The target is a two-component system response regulator from Bacteria candidate phyla, possibly a single domain of it: MLEVLVVDDEKDICWALQIGLKDEGVHITHVYRGEDAMRQVQGRRFDAAIIDVKLPGMSGIEVSHVIRRLVPRLPILMISGYHYEEDQPIVEGIRRGDFQGFISKPFELHHVTTLLKRAIREGV

The starting binder is a nanobody, numbered sequentially along its chain: QVQLVESGGGLVQAGGSLRLSCAASGRTLDDYLVGWFRQAPGKERDIVAAIQVLVGNTYYADSVKGRFTISRDNAKNTVYLQMNSLKPEDTAVYYCNATETFKRGGERYESWGQGTQVTVSS

Backbone model:
């Protein structure tokens, strides 16, 4: 059973991931804010995180920077909206190694599982 | 390690089209983020478009959205940039970059091509 942290302020996204990933042996812990994500990764172990770029308060890009420092080996994937203005930071975040890939909304669950399992298997 | 060769640059009139190719050898691009960057004289090298090859997700800079399309041909291990409705402001050397996406922080392999000139005359 893989433990995945999902950081997204939209409940429908969390529900879609919980349903779509349950048959893939993935258990999801969901939080709405970056501050809560930072507490979660310090309090318990996760096999990966999925972080939305748009969050209340901190951007998901900033959250990924902080979490990388807190948990250097945690695989991270970003989820980004269809009409987002911070696309260059996503590319640069991958090149820096803060996160290992991105998922565009709307997303196919197959793409999520492919990226997630590849990131966990290859390591950080 | 992956080696990249760009082609397809040239001189074109404003409003015209070009297609750039980034052919990779040495390794498949499946585990790479492949991006096109451009550098105009006196400017920094800026991202234009990128594709996460494994699943085909794309990114475009605002200045090229709706005009440029990045795509892949996995059988040829090649990434393309279709550039339509070209403007003089698109004049630059275009570089292909491949960055490994599934290595965690620290060292990751990154490769750059040699660049191909695109000149858009007014």
């Amino acid at each position: 059973m893989l433990e995945v942290l999902v950081v997204d302020d939209e409940k429908d996204i969390c529900w879609a991931l919980q349903i779509g990933l349950k048959d893939e042996g993935v258990h999801i812990t969901h939080v709405y804010r970056g501050e809560d994500a930072m507490r979660q990764v310090q309090g318990r172990r996760f096999d990966a995180a999925i972080i939305d770029v748009k969050l209340p308060g901190m951007s998901g890009i900033e959250v990924s920077h902080v979490i990388r420092r807190l948990v250097p080996r945690l695989p991270i994937l970003m989820i980004s909206g269809y009409h987002y203005e911070e696309d260059q930071p996503i590319v640069e975040g991958i090149r820096r190694g803060d996160f290992q890939g991105f998922i565009s909304k709307p997303f196919e669950l197959h793409h999520v599982t492919t990226l997630l399992k590849r990131a966990i298997r290859e390591g950080v | 390690q992956v080696q990249l060769v760009e082609s397809g640059g040239g001189l074109v009139q404003a409003g015209g089209s070009l297609r750039l190719s980034c052919a990779a050898s040495g390794r498949t691009l499946d585990d790479y983020l492949v991006g096109w960057f451009r550098q105009a004289p006196g400017k920094e090298r800026d991202i234009v478009a990128a594709i996460q090859v494994l699943v085909g997700n794309t990114y475009y800079a605002d200045s090229v959205k709706g005009r440029f399309t990045i795509s892949r041909d996995n059988a040829k291990n090649t990434v393309y940039l279709q550039m339509n409705s070209l403007k003089p402001e698109d004049t630059a050397v275009y570089y292909c970059n491949a960055t490994e996406t599934f290595k965690r922080g620290g060292e990751r392999y990154e490769s750059w091509g040699q660049g191909t000139q695109v000149t858009v005359s007014s």

The structures here are computed, not measured, so every effect on binding is a prediction.

How does Y59F look for binding? Very promising: predicted binding improves greatly. In the binder's CDR2, Y59 rests against the target's D87. Phenylalanine keeps that contact and also reaches the target's Q88 and V91, while the binder's Q52 picks up target G101. Shedding the hydroxyl may let the ring settle against a partly nonpolar helix surface. This design becomes the parent, the one on which further swaps are made.

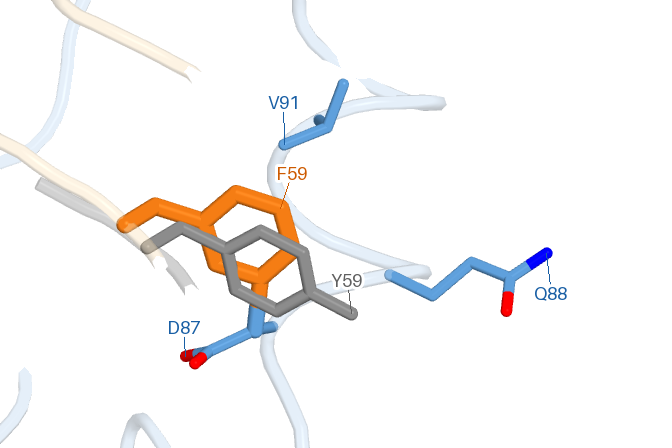
Y59F beside target D87, Q88 and V91, with the old side chain gray, the new one orange and target residues blue. In every panel, a dashed line is a polar contact in that particular model; a bond that most other predictions lack is treated as absent in the text.

Is binding worse or better with F102Y/R104Y, both in CDR3? Neither; it is predicted to stay about the same. The binder's F102 lies against target Q100, L115, R118, A119 and E122, of which tyrosine keeps only E122. Meanwhile, position 104 goes from grazing target E122 and G123 to contacting R68, R73, P75, Q100 and G123. The loss and gain may cancel, and the parent stays.

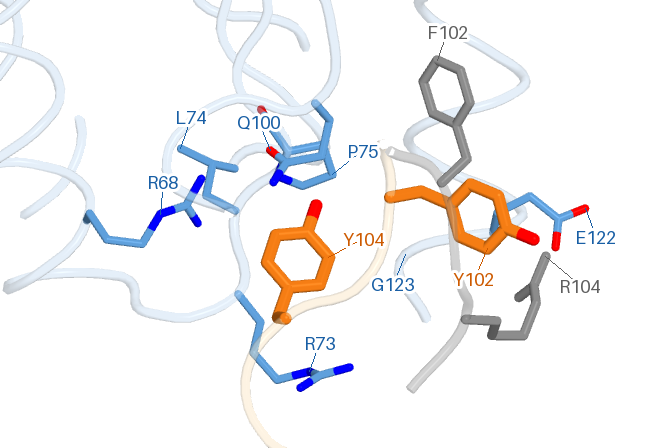
F102Y/R104Y near target R68, R73, Q100 and E122, with the old binder overlaid on the new pose.

Does D31Y increase binding, decrease it or leave it unchanged? It sharply decreases predicted binding. D31, in the binder's CDR1, forms a salt bridge with target R118, despite sitting near the like-charged E122. Tyrosine still touches and hydrogen-bonds to R118 but cannot pair with its charge, and the binder's V55 and R108 lose contacts too. The negative charge appears to matter, and D31 is retained.

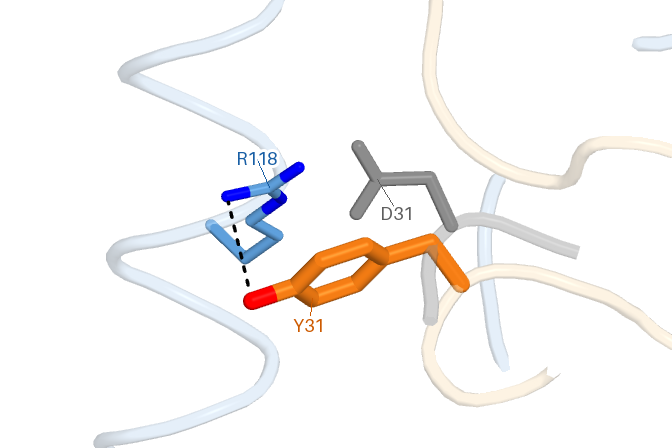
D31Y next to target R118.

Is the design a worse binder than the parent after L33N/R104K/G105L? Yes, it is predicted to bind far worse, and no reliable bound arrangement emerges. In the parent, L33 of CDR1 sits against target I94, whereas CDR3's R104 and G105 hardly engage the target. A polar group facing I94 could be costly, as could replacing a flexible glycine, but the effects cannot be separated. None of the swaps is kept.

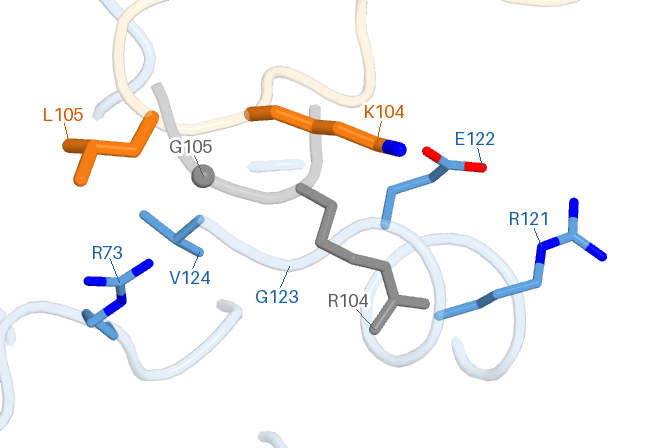
R104K/G105L near target R73, E122 and G123.

Does N57A hurt binding? No, predicted binding is essentially unchanged. N57 in CDR2 touches the target's F102 and hydrogen-bonds to its backbone. Alanine keeps the touch and gives up the bond, which suggests that this bond contributes little overall. The parent stands.

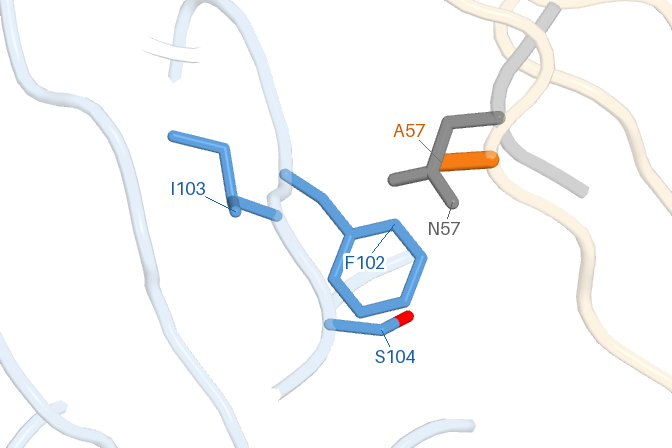
N57A beside target F102, I103 and S104.

What is the outlook for D31G/E110S? Very poor: predicted binding deteriorates steeply, with no dependable placement on the target. The swaps remove two salt bridges, from the binder's D31 to target R118 and from E110 in CDR3 to target R95. The result fits a need for acidic partners at these arginines, though it does not show what E110 is worth alone. Both acids stay.

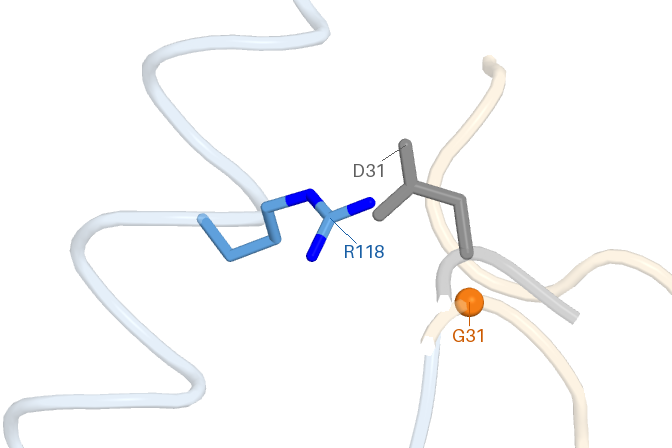
D31G next to target R118.

Does binding come out better or worse with T99V? Neither; the prediction is about level. Threonine and valine are similar in shape, and either one at this CDR3 position lies against target R95, so the hydroxyl seems dispensable. New hydrogen bonds, from the binder's N97 to target R95 and from its R104 to the backbone of target R73, bring no clear benefit. The parent is unchanged.

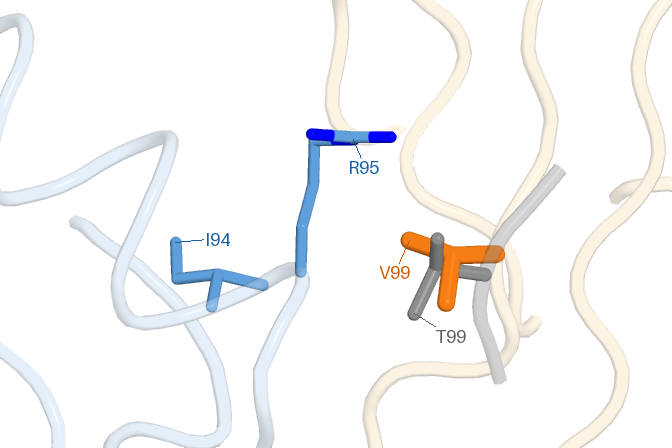
T99V beside target I94 and R95.

Is binding raised, lowered or unchanged by R108K? It is predicted to be lowered. R108 in CDR3 hydrogen-bonds to the backbone of target I94, R95 and R96, at the end of a helix. Lysine keeps the charge but loses those bonds and just rests against target G97. Arginine's broad tip, able to donate several hydrogen bonds, probably suits this spot better, and it is retained.

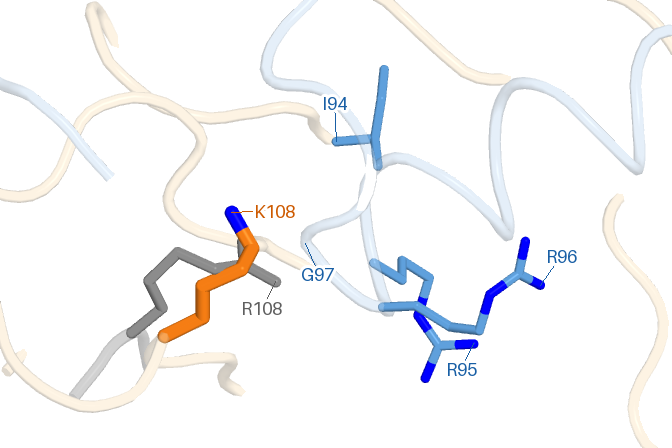
R108K near target I94, R95, R96 and G97.

Does F59M/R104N make a worse binder than the parent? No, it is predicted to bind better. At binder position 59, flexible methionine keeps target D87 and trades Q88 and V91 for the nonpolar I90 and F102. At 104, a loosely placed arginine gives way to an asparagine that hydrogen-bonds to target R68 and the backbone of R73 and L74, and touches Q100. Either swap could be responsible, and both pass into the new parent.

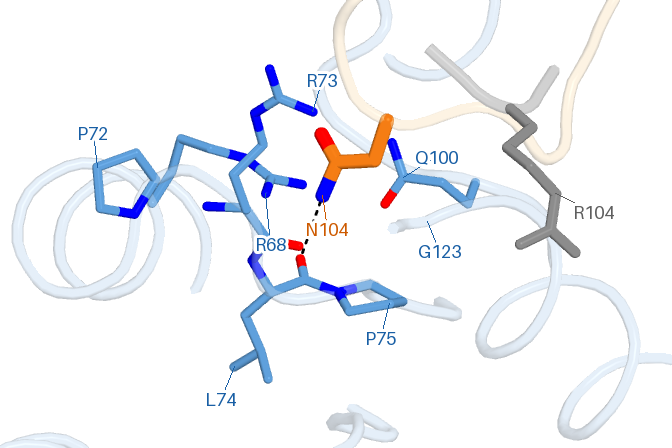
R104N near target R68, R73, L74 and Q100, with the old binder overlaid on the new pose.

Is T99E/T101I harmful to binding? Yes, it badly hurts predicted binding. Both CDR3 positions keep their target partners, R95 for 99 and I94 for 101, and the glutamate forms no salt bridge. Elsewhere some contacts appear, while the binder's F102 loses target L115 and its N104 loses the bond to target R68. Larger side chains may shift the loop, but the contacts do not clearly explain so large a drop. The pair is discarded.

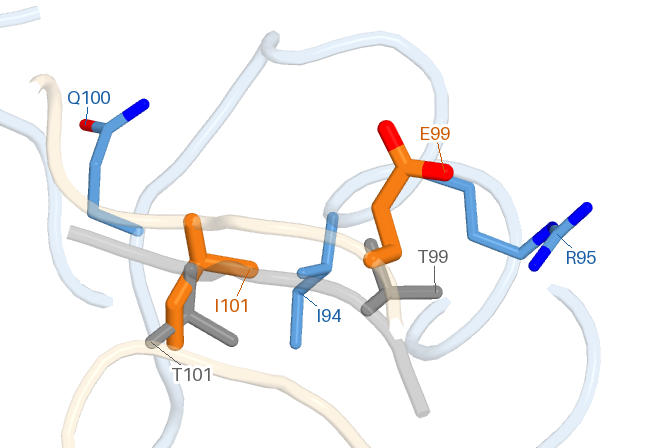
T99E/T101I near target I94, R95 and Q100.

How does binding fare with Q52L/N57A/N104R? Poorly; it is predicted to deteriorate. In CDR2, L52 and A57 still touch the target's F102, but neither can hydrogen-bond to its backbone as Q52 and N57 do. The binder's R104 gives up the asparagine's bonds and only brushes target V124. Since N57A alone was tolerated earlier, suspicion falls on the other swaps or on the combined loss. The parent remains.

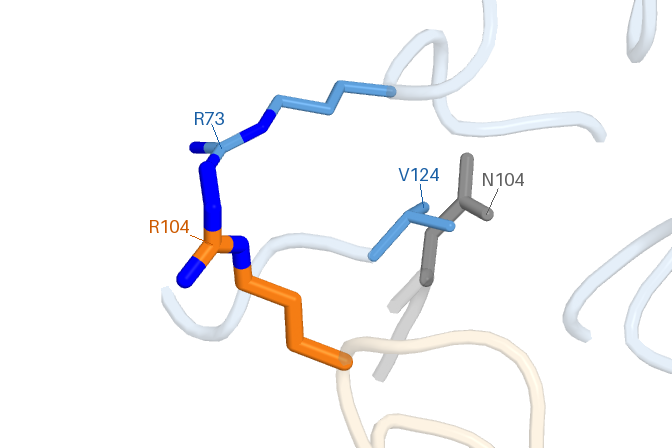
N104R near target R73 and V124, with the old binder overlaid on the new pose.

Is binding weaker or stronger with D31A/G105S/R108S? Much weaker, by prediction. The binder's A31 loses the salt bridge to target R118, although its neighbor D30 forms one instead. In CDR3, S105 has no lasting contact where glycine grazed target R73, while S108 still hydrogen-bonds to the target backbone, at I94, R95 and G97. These substitute bonds apparently do not compensate, and the binder's N104 also loses target R68 and Q100. No single swap can be blamed, and none is adopted.

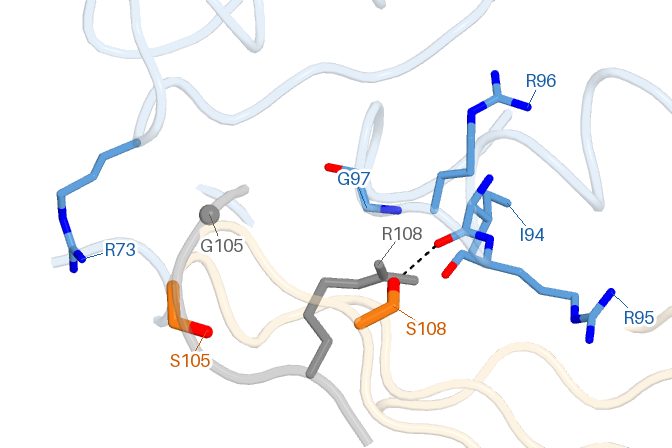
G105S/R108S near target R73, I94, R95 and G97, with the old binder overlaid on the new pose.

Would you class binding after Q52T/N97E as increased, decreased or unchanged? Greatly decreased in the prediction, which finds no convincing way for the pair to dock. The binder's Q52 touches target G101, F102 and L115 and bonds to the F102 backbone, a reach threonine may lack. N97, at the base of CDR3, only skims target R95, and an acid there might disturb the loop. These causes remain guesses, and the parent stays.

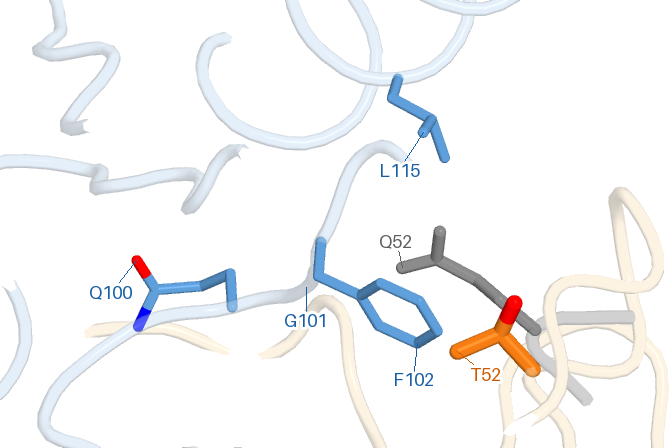
Q52T near target Q100, G101, F102 and L115.

Does N104D leave a worse binder than the parent? Yes, it is predicted to bind worse. An acid might seem suited to the target's R68 and R73, yet aspartate holds no stable contact. Asparagine's amide can donate hydrogen bonds to backbone carbonyls and a carboxylate cannot, which may explain why the links to target R73 and L74 vanish. N104 is kept.

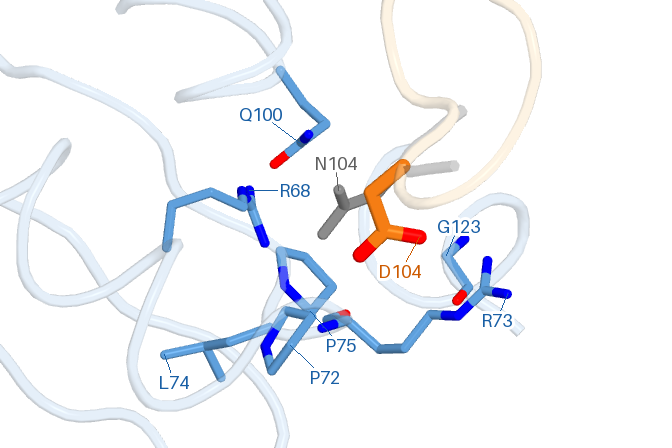
N104D near target R68, R73, L74 and Q100.

Does V55I/M59K/T99V hurt binding? No, it is predicted to help. In CDR2, I55 covers target H111, T114 and L115 as valine did, though without the backbone bond to H111. The long chain of K59 lies along target I90, V91 and F102, while its charged tip forms a salt bridge with D87 and hydrogen bonds with S80 and S104. The binder's V99 only grazes target R95. Lysine is the likeliest contributor, though it is not tested alone. All three swaps enter the new parent.

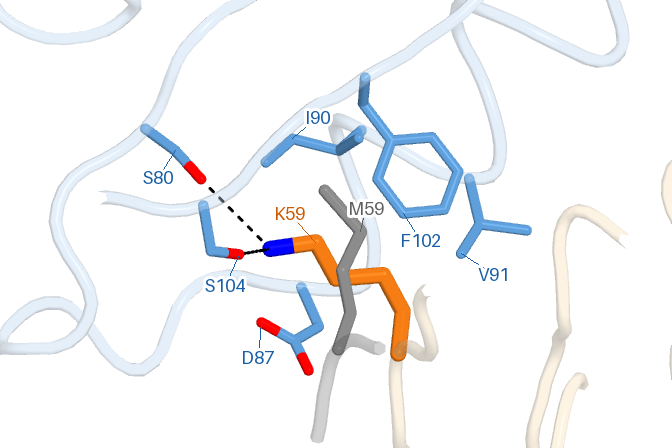
M59K among target S80, D87, I90, V91, F102 and S104.

How does Q52F/L54I look for binding? Very poor: predicted binding falls sharply. In CDR2, F52 contacts target G101, F102 and L115 but forfeits glutamine's hydrogen bonds to the backbone of Q100 and F102. The binder's I54 keeps target T114 but loses R118, and its K59 loses the bond to target S104. Nonpolar bulk seems a poor substitute for those bonds, though either swap may be at fault. Both are dropped.

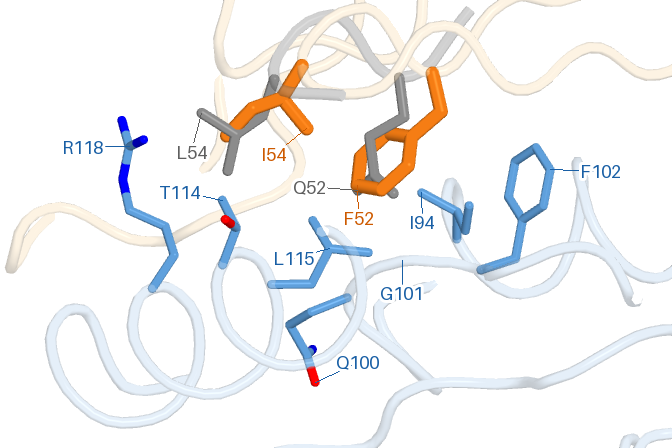
Q52F/L54I near target Q100, F102, T114, L115 and R118.

The best design overall carries V55I/Y59K/T99V/R104N. It has a confidently modeled interface and is predicted to bind far better than the starting nanobody: QVQLVESGGGLVQAGGSLRLSCAASGRTLDDYLVGWFRQAPGKERDIVAAIQVLIGNTKYADSVKGRFTISRDNAKNTVYLQMNSLKPEDTAVYYCNAVETFKNGGERYESWGQGTQVTVSS

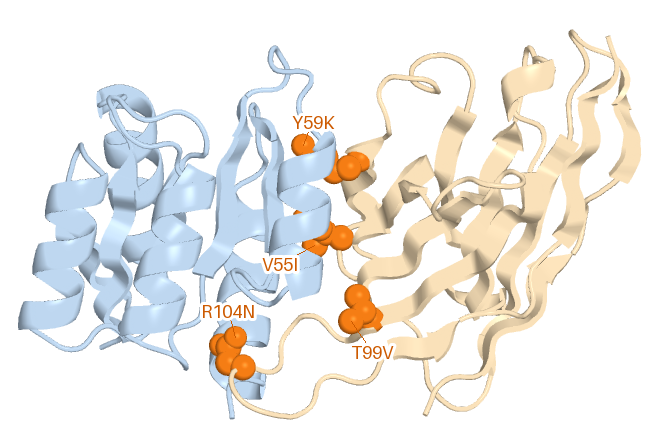
The final complex, with the target pale blue, the binder pale orange and side chains that differ from the start as orange spheres.

For this target, the predictions favor acids facing its arginines: binder D31 at R118 and, less certainly, E110 at R95. They favor hydrogen-bond donors facing its exposed backbone: binder Q52 at Q100 and F102, N104 at R73, and R108 at R95. At binder position 59, the preferred design has a long side chain that covers target I90, V91 and F102 and ends in a positive charge by D87. Nonpolar binder residues supply much of the rest, with L33 on target I94, L54 and I55 along the helix bearing T114, and F102 near L115 and A119.

The predictions tolerate alanine at binder position 57 and valine at 99. They argue against tyrosine at 31 or 59, aspartate at 104 and lysine at 108. On the weaker evidence of combined swaps, they also discourage replacing Q52, making 33 polar, or enlarging 99 and 101 together.